# Mutating an antibody Fv against a Venturia GSKIP domain-containing protein

The target is a GSKIP domain-containing protein from Venturia (residues written without a prefix): MSDLAAENQYLELRIKENAAARHHEPPSNFGIVTRVTNCPRHRTGYQAHLVAHDAKEYVLTSSETFYSEGLMEGFNDALVDLLEKVSCEIEDGHVKEF

The starting Fv (heavy chain H: and light chain L:, each numbered sequentially): VH: EVQLVESGGGLIQPGGSLRLSCAASGLTVEKNRMSWVRQAPGKGLEWVSVITVLDKTRYADSVKGRFTISRDNSKNTLYLQMNSLRAEDTAVYYCARDSRYFSSWGQGTLVTVSS VL: DIQMTQSPSSLSASVGDRVTITCQASQDVEYYFNWYQQKPGKAPKLLIYDITSLQTGVPSRFSGSGSGTDFTFTISSLQPEDIATYYCQQSIGFTATFGQGTRLEIK

This is the structural model for those sequences.
């Protein structure tokens, strides 16, 4: 349970490494931005974004939104999803991996 | 091309155990979310279990506590360990690549649980 | 639990007909909604993902629409090779739920 924060830090590192391989840039050129969406009627939503730290910051890839009662659990789900998206690309029915 | 090949199905008595294997090529099981989906004869599709990057797992309620999904990254193989089998577990078991939709499927392996 | 209800359970149509299958989710599934085709003795095949997106190699006569809880799958002009069972599927989170299937036959 306390290890979830450490796992989330590791996931962010892995995402940046795979983004670097995918985009032919150093890992330091990428950041992870997380978002929380609060809805009074629904569980809190969590999403993670891969952003480029070039001359102009912009979103490259986003996780889906995950609903959870826990902050670290929600971000963990979002970061796992983001890592999977950054690690692979579908092209004409083929899986390209980074 | 992605190819997924299931094996390990067969006839087993209730209470028995089987381990299913899914050998993958054209993708790396370590880097891909992978699921098992089953289909009882003449019935519809039922999701069974998923394993994600970093080995986060989820199970359908009908199999929780009895089935364990796992993988061996050095063999590029996905597994489903099935314990305490029941007649209602009789189905064709498919492995599939899971990206919130099942984009690649194996051809399935039949498990029959019968006295 | 999210329940997925397809209609009809089975149908017969003639070659060239427009075929429509509906699927209703028990709660809002956002864009996490897909359609599969399964021919007898074969593994399922993804046709449509994220409500409307055609998988590579899927003929343009297949389409999907809908939002929230109500979704529609359409074959604009039925072909003999479209004999199959069709499944809807939601995928919120890391889990999945399929509809019960719609068996399509040619008259």
């Amino acid at each position: 349970m306390s290890d979830l924060a450490a796992e989330n830090q590791y996931l962010e590192l892995r995402i940046k490494e795979n983004a670097a391989a995918r985009h032919h840039e150093p890992p330091s050129n990428f950041g992870i931005v997380t978002r929380v969406t609060n809805c009074p009627r629904h569980r809190t939503g969590y999403q993670a974004h891969l952003v480029a730290h070039d001359a102009k910051e912009y979103v490259l890839t986003s996780s889906e939104t995950f609903y959870s009662e826990g902050l670290m659990e929600g971000f963990n789900d979002a970061l796992v999803d983001l890592l999977e998206k950054v690690s692979c690309e579908i092209e004409d029915g083929h899986v390209k991996e980074f | 091309e992605v190819q997924l090949v299931e094996s390990g199905g067969g006839l087993i008595q209730p209470g028995g155990s089987l381990r299913l294997s899914c050998a993958a090529s054209g993708l790396t099981v370590e880097k891909n979310r992978m699921s098992w989906v089953r289909q009882a004869p003449g019935k519809g599709l039922e999701w069974v279990s998923v394993i994600t990057v970093l080995d986060k797992t989820r199970y359908a309620d009908s199999v929780k506590g009895r089935f364990t999904i796992s993988r061996d990254n050095s063999k590029n193989t996905l597994y489903l360990q099935m314990n305490s089998l029941r007649a209602e577990d009789t189905a064709v078991y498919y492995c599939a690549r899971d990206s919130r939709y099942f984009s690649s499927w194996g051809q399935g392996t039949l498990v029959t649980v019968s006295s | 639990d999210i329940q997925m209800t397809q209609s009809p359970s089975s149908l017969s149509a003639s070659v060239g007909d427009r075929v429509t299958i509906t699927c209703q989710a028990s709660q809002d599934v956002e864009y996490y909604f897909n359609w599969y085709q399964q021919k007898p003795g074969k593994a399922p095949k993804l046709l449509i993902y994220d409500i409307t997106s055609l998988q590579t190699g899927v003929p343009s006569r297949f389409s999907g629409s809908g939002s929230g809880t109500d979704f529609t799958f359409t074959i604009s002009s039925l072909q003999p090779e479209d004999i199959a069972t069709y499944y809807c599927q939601q995928s919120i989170g890391f889990t999945a739920t399929f509809g019960q299937g719609t068996r399509l036959e040619i008259k």

All structures, gains and losses here are computed predictions, with no measurement to confirm them.

## Heavy-chain loops and the light-chain rim

Round 1. What do H:N32Y and H:L54I do? H:N32 hydrogen-bonds to target E97, and H:L54 rests against helix residues E7, Y10 and L11.

Result: A large predicted loss, with no reliable pose. Tyrosine may disrupt the E97 bond, or isoleucine's branching may suit the helix poorly.

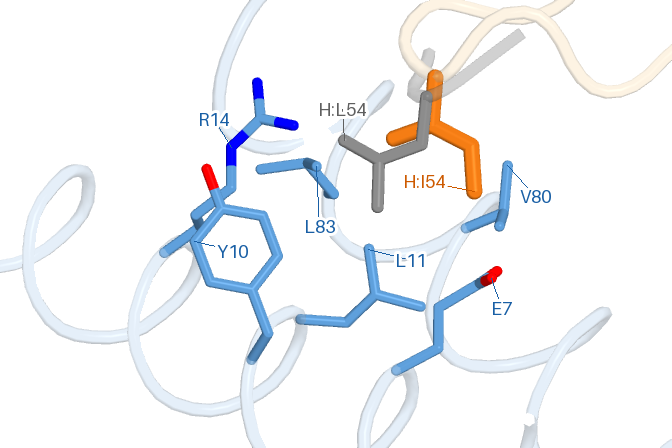
H:L54I near E7, Y10 and L11, with the old side chain gray, the new one orange and target residues blue. These views use one predicted model apiece and draw its polar contacts as dashes; the text follows the consensus of the predictions, so the two can differ.

Round 2. What follows from H:R97G with L:G93A? H:R97, in CDR-H3, lies against V95, while L:G93, in CDR-L3, only grazes F66.

Result: The predicted loss is large, and the binder's placement is uncertain. Glycine leaves no side chain to cover V95 and may loosen CDR-H3, though the alanine could also contribute.

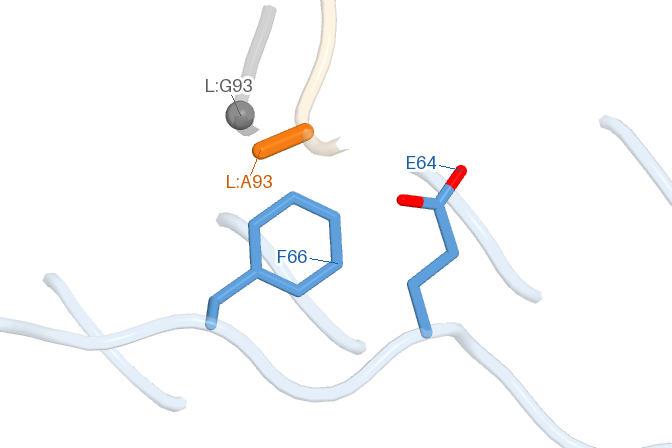
L:G93A near E64 and F66.

Round 3. How do L:Y31D and L:T95R fare? Neither original residue, in CDR-L1 and CDR-L3 respectively, touches the target consistently.

Result: They bring a large predicted loss and no dependable pose. Direct contacts do not explain it.

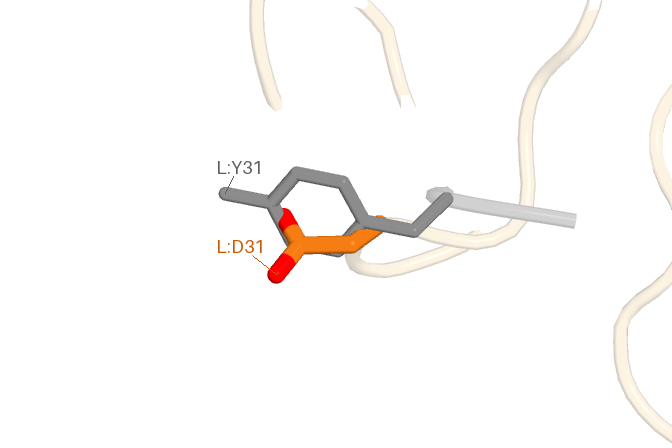
L:Y31D, with no target residue close enough to draw.

## The acidic patch and the V95 strand

Round 4. What happens with H:K56D and H:R100Q? H:K56, in CDR-H2, hydrogen-bonds to N76 and forms a salt bridge with D77. H:R100, in CDR-H3, leans on E64.

Result: A large predicted loss leaves the pose unresolved. The pair removes two positive charges and adds a negative one, probably a poor match for this acidic surface.

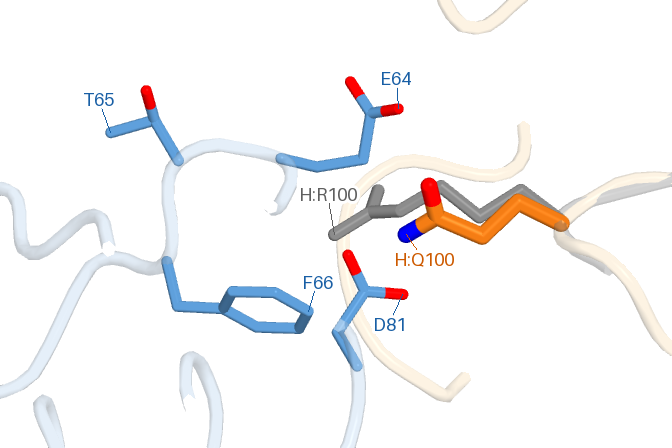
H:R100Q near E64, T65 and F66, overlaid on the baseline pose.

Round 5. What about H:R33S with H:R100M? H:R33, in CDR-H1, forms salt bridges with D81 and E84, and H:R100 touches E64.

Result: The pair gives a large predicted loss, without a trustworthy pose. Serine cannot replace the salt bridges, and methionine offers length without charge, so weaker electrostatic attraction is a likely cause.

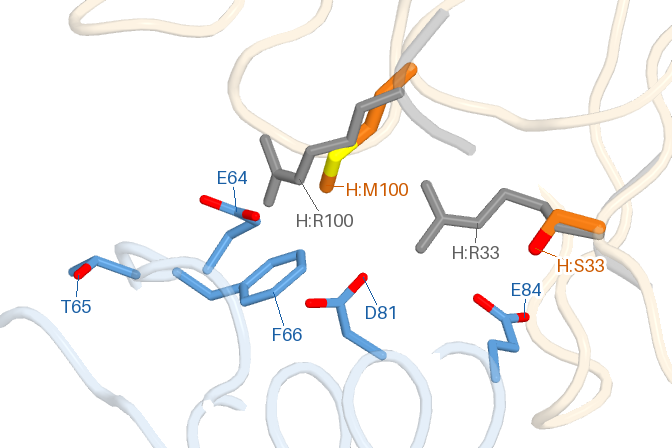
H:R100M and H:R33S near E64, D81 and E84, overlaid on the baseline pose.

Round 6. What if H:R33S comes with L:F94R? H:R33 pairs with D81 and E84, while L:F94, in CDR-L3, sits against F66, D77 and V80.

Result: No clear pose emerges, and the predicted loss is large. Besides the missing salt bridges, a charge beside nonpolar F66 and V80 may be costly, even with D77 nearby.

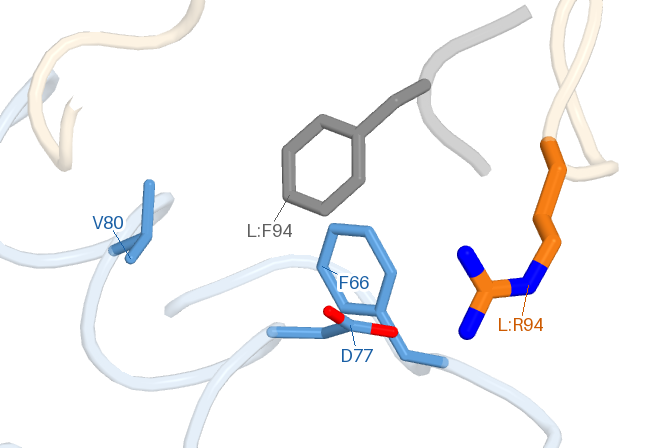
L:F94R near F66, D77 and V80, overlaid on the baseline pose.

Round 7. How does the baseline respond to H:R97E and L:T56V? H:R97 contacts V95, whereas L:T56, in CDR-L2, has no steady target partner.

Result: With a large predicted loss and uncertain placement. Glutamate may cover V95 less well and adds negative charge against an acidic target, but its effect is not isolated.

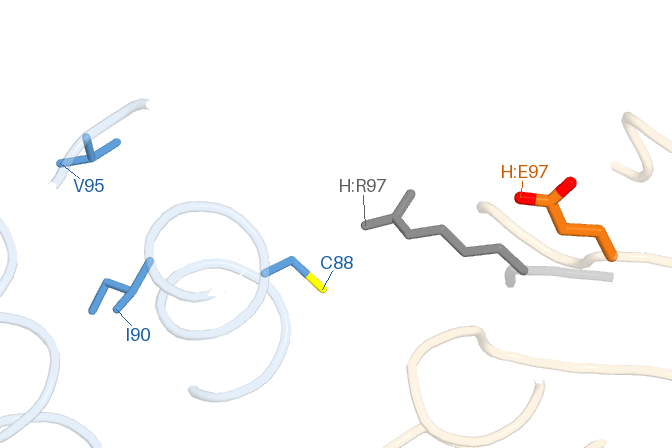
H:R97E near C88, I90 and V95.

Round 8. What comes of H:R33K and L:Y32F? H:R33 bridges D81 and E84. L:Y32, in CDR-L1, lies against E64 and hydrogen-bonds to it and to the T65 backbone.

Result: Although both mutations are conservative, the predicted loss is large and no pose is reliable. Lysine keeps the charge but may not span two carboxylates as arginine does. The missing tyrosine hydroxyl's share is unknown.

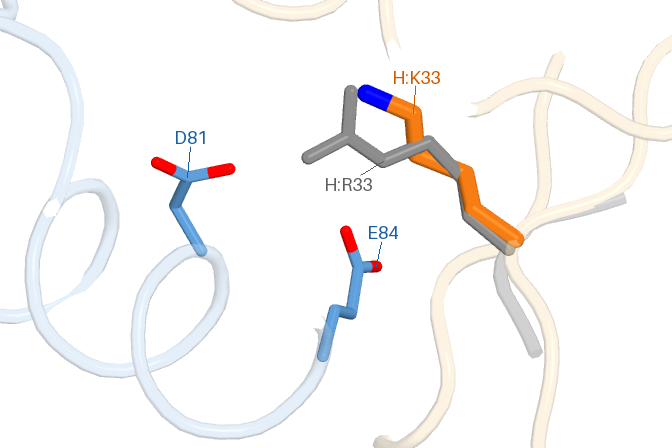
H:R33K near D81 and E84.

Round 9. What do H:K31V and H:R97W change? H:K31, in CDR-H1, lies along target E97 and hydrogen-bonds to the F98 backbone. H:R97 touches V95.

Result: A large predicted loss follows, with the pose undetermined. Short, nonpolar valine may lose lysine's contacts, and rigid tryptophan may crowd the strand.

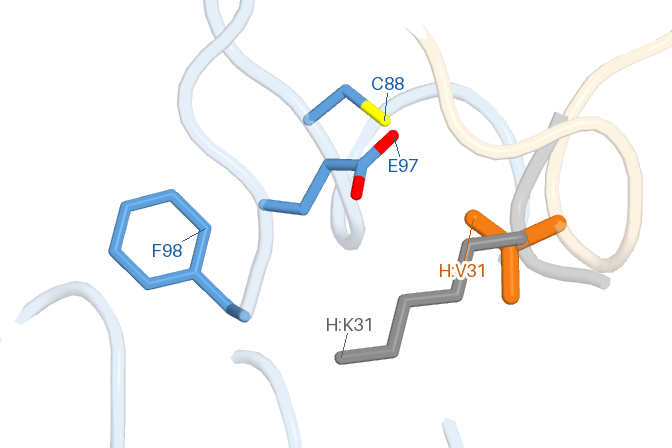
H:K31V near C88, E97 and F98.

## The helical face

Round 10. How do H:L54A and L:E30I fare? H:L54, in CDR-H2, meets E7, Y10 and L11. L:E30, in CDR-L1, touches and hydrogen-bonds to Y67.

Result: A predicted loss, with no dependable pose. Alanine probably covers too little of the helix, and isoleucine's side chain cannot hydrogen-bond to Y67.

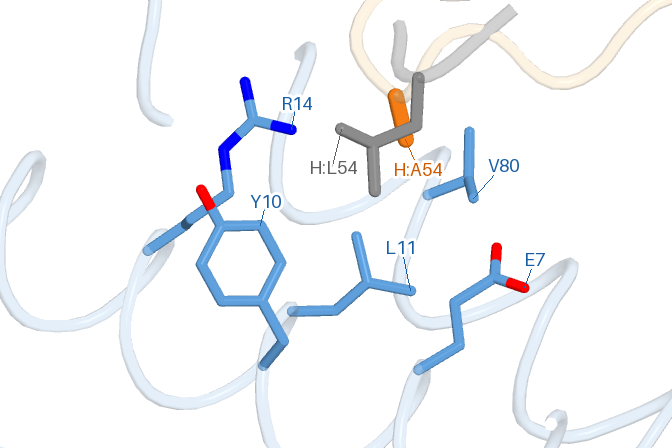
H:L54A near E7, Y10 and L11.

Round 11. What happens with H:V53A and H:L54M? In CDR-H2, H:V53 touches L83 and E84 and bonds to E84 through its backbone. H:L54 meets E7, Y10 and L11.

Result: A predicted gain, and both mutations enter the baseline. H:A53 keeps its backbone bond and packing with E84 but leaves L83. H:M54 rests on Y10 and L11, and elsewhere H:E1 stops packing against target H94. These contacts do not readily explain the gain, though flexible methionine beside a smaller neighbour may settle more easily against the helices.

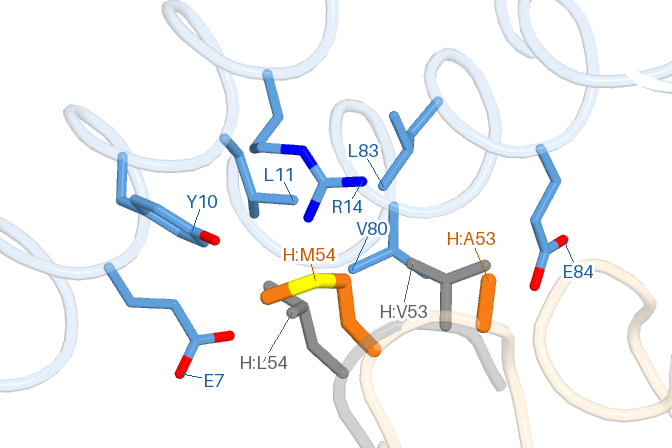
H:L54M and H:V53A near Y10, L11, L83 and E84.

Round 12. What follows from L:Y32F with L:F94L? L:Y32 now touches E64 and bonds to the T65 backbone, and L:F94 covers F66, D77 and V80.

Result: The predicted loss is large, and placement is unreliable. Leucine is hydrophobic but may not replace the flat ring against F66. L:Y32F could also contribute.

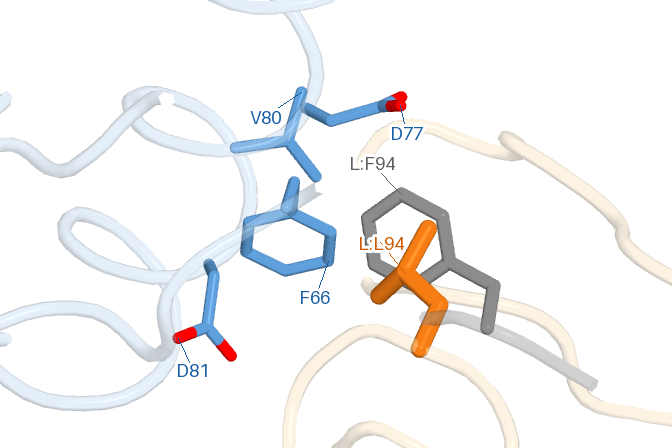
L:F94L near F66, D77 and V80.

## The E64–Y67 loop and the wider interface

Round 13. What do H:N32Y and L:Y32L do together? H:N32, in CDR-H1, hydrogen-bonds to E97, while L:Y32 contacts E64 and the T65 backbone.

Result: They give a predicted loss and a shifted pose. H:Y32 rests on C88 instead of bonding to E97, and L:L32 keeps only the E64 contact. H:T28 loses its bonds to E97, and H:L27 leaves V95, suggesting that the bulky tyrosine pushes CDR-H1 off the strand.

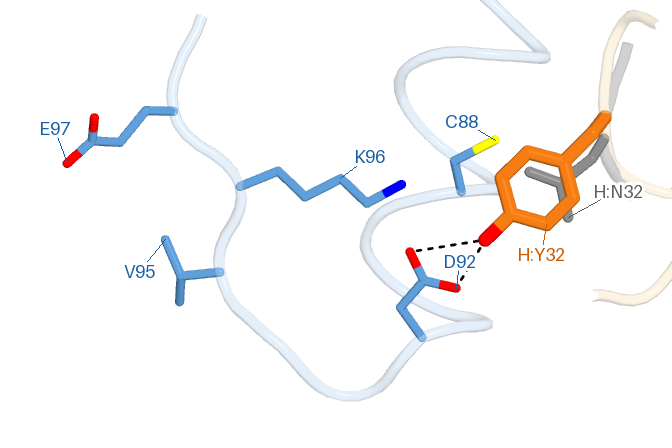
H:N32Y near C88, V95 and E97.

Round 14. What about H:R33G with H:K56Y? H:R33 forms salt bridges with D81 and E84. H:K56 forms one with D77 and hydrogen-bonds to N76.

Result: A large predicted loss, without a settled pose. Neither replacement is charged, so the binder probably loses much of its hold on the acidic helix.

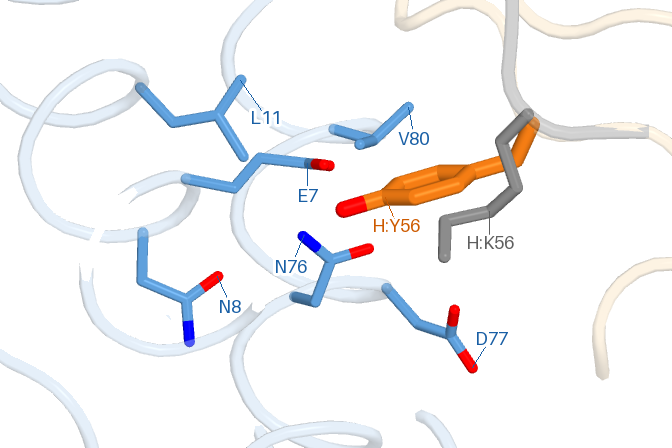
H:K56Y near N76, D77 and V80, overlaid on the baseline pose.

Round 15. What comes of L:Y32L and L:G93N? L:Y32 touches E64 and bonds to the T65 backbone, while L:G93 just brushes F66.

Result: The pair brings a predicted gain and is carried into the baseline. L:L32 keeps the E64 contact without the T65 bond. L:N93 lies against Y67 and hydrogen-bonds to its backbone. An amide suits exposed loop backbone, so this bond plausibly helps, although neither mutation is tested alone.

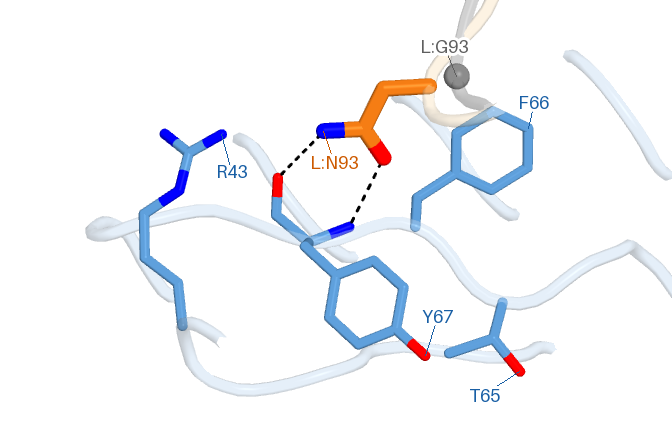
L:G93N near T65, F66 and Y67.

Round 16. How do H:N32R and L:L32Y fare? H:N32 hydrogen-bonds to E97, and L:L32 rests against E64.

Result: The pose shifts, with a large predicted loss. H:R32 and H:R97 form salt bridges with E91, H:S99 meets C88, and L:Y32 touches E64 and bonds to its backbone. However, H:V2 and H:L27 leave V95, H:T28 loses its backbone bond to E97, and H:K31 approaches the like-charged R14. As in round 13, a larger residue replacing H:N32 may dislodge the strand contacts, and the new salt bridges apparently do not compensate.

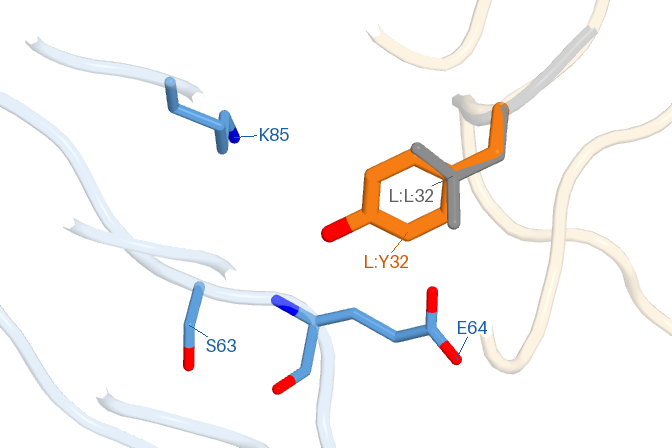
L:L32Y near S63, E64 and K85, with the baseline binder overlaid on the new pose.

Round 17. What happens with H:L27S and L:F94I? H:L27, in CDR-H1, touches V95, and L:F94 covers F66, D77 and V80.

Result: A large predicted loss, and no reliable pose. Small, polar serine and branched isoleucine may weaken two separate hydrophobic contacts.

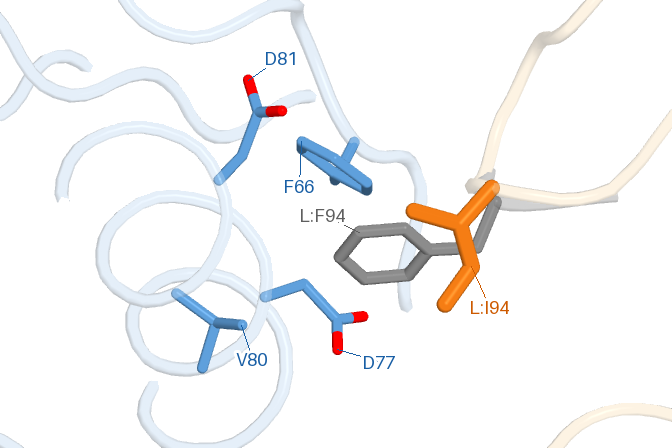
L:F94I near F66, D77 and V80.

## The whole interface

The best design comes from round 15 and carries H:V53A, H:L54M, L:Y32L and L:G93N. It shows a large predicted gain over the start, and its interface is modelled with moderate confidence.

Its sequence: VH: EVQLVESGGGLIQPGGSLRLSCAASGLTVEKNRMSWVRQAPGKGLEWVSVITAMDKTRYADSVKGRFTISRDNSKNTLYLQMNSLRAEDTAVYYCARDSRYFSSWGQGTLVTVSS VL: DIQMTQSPSSLSASVGDRVTITCQASQDVEYLFNWYQQKPGKAPKLLIYDITSLQTGVPSRFSGSGSGTDFTFTISSLQPEDIATYYCQQSINFTATFGQGTRLEIK

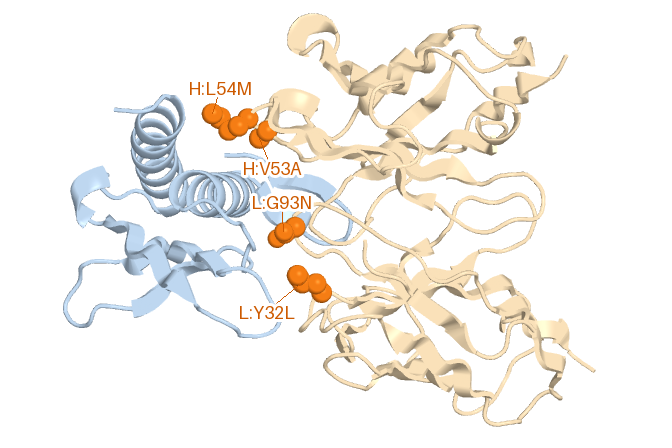
The final complex, with the target pale blue, the binder pale orange and side chains that differ from the start as orange spheres.

Because every round pairs two mutations, preferences at single positions are inferences. Along the acidic helix, the predictions favor positive side chains: H:R33 for D81 and E84, and H:K56 and H:R58 for D77. H:R100 pairs with E64, although it also lies near the like-charged K85.

Beside these charges, they favor well-shaped nonpolar contacts. Small H:A53 accompanies flexible H:M54, which in the final model reaches E7, Y10, L11, V80 and L83, while aromatic L:F94 covers F66 and V80. At the target loop, they favor L:L32 against E64, with polar L:E30 and L:N93 bonding to Y67. On the strand, H:V2, H:L27 and H:R97 surround V95, compact H:T28 and H:N32 hydrogen-bond to E97, and H:K31 reaches the F98 backbone.

The predictions disfavor removing or reversing the positive charges, enlarging H:N32, and replacing H:R33, H:R97 or the L:F94 ring.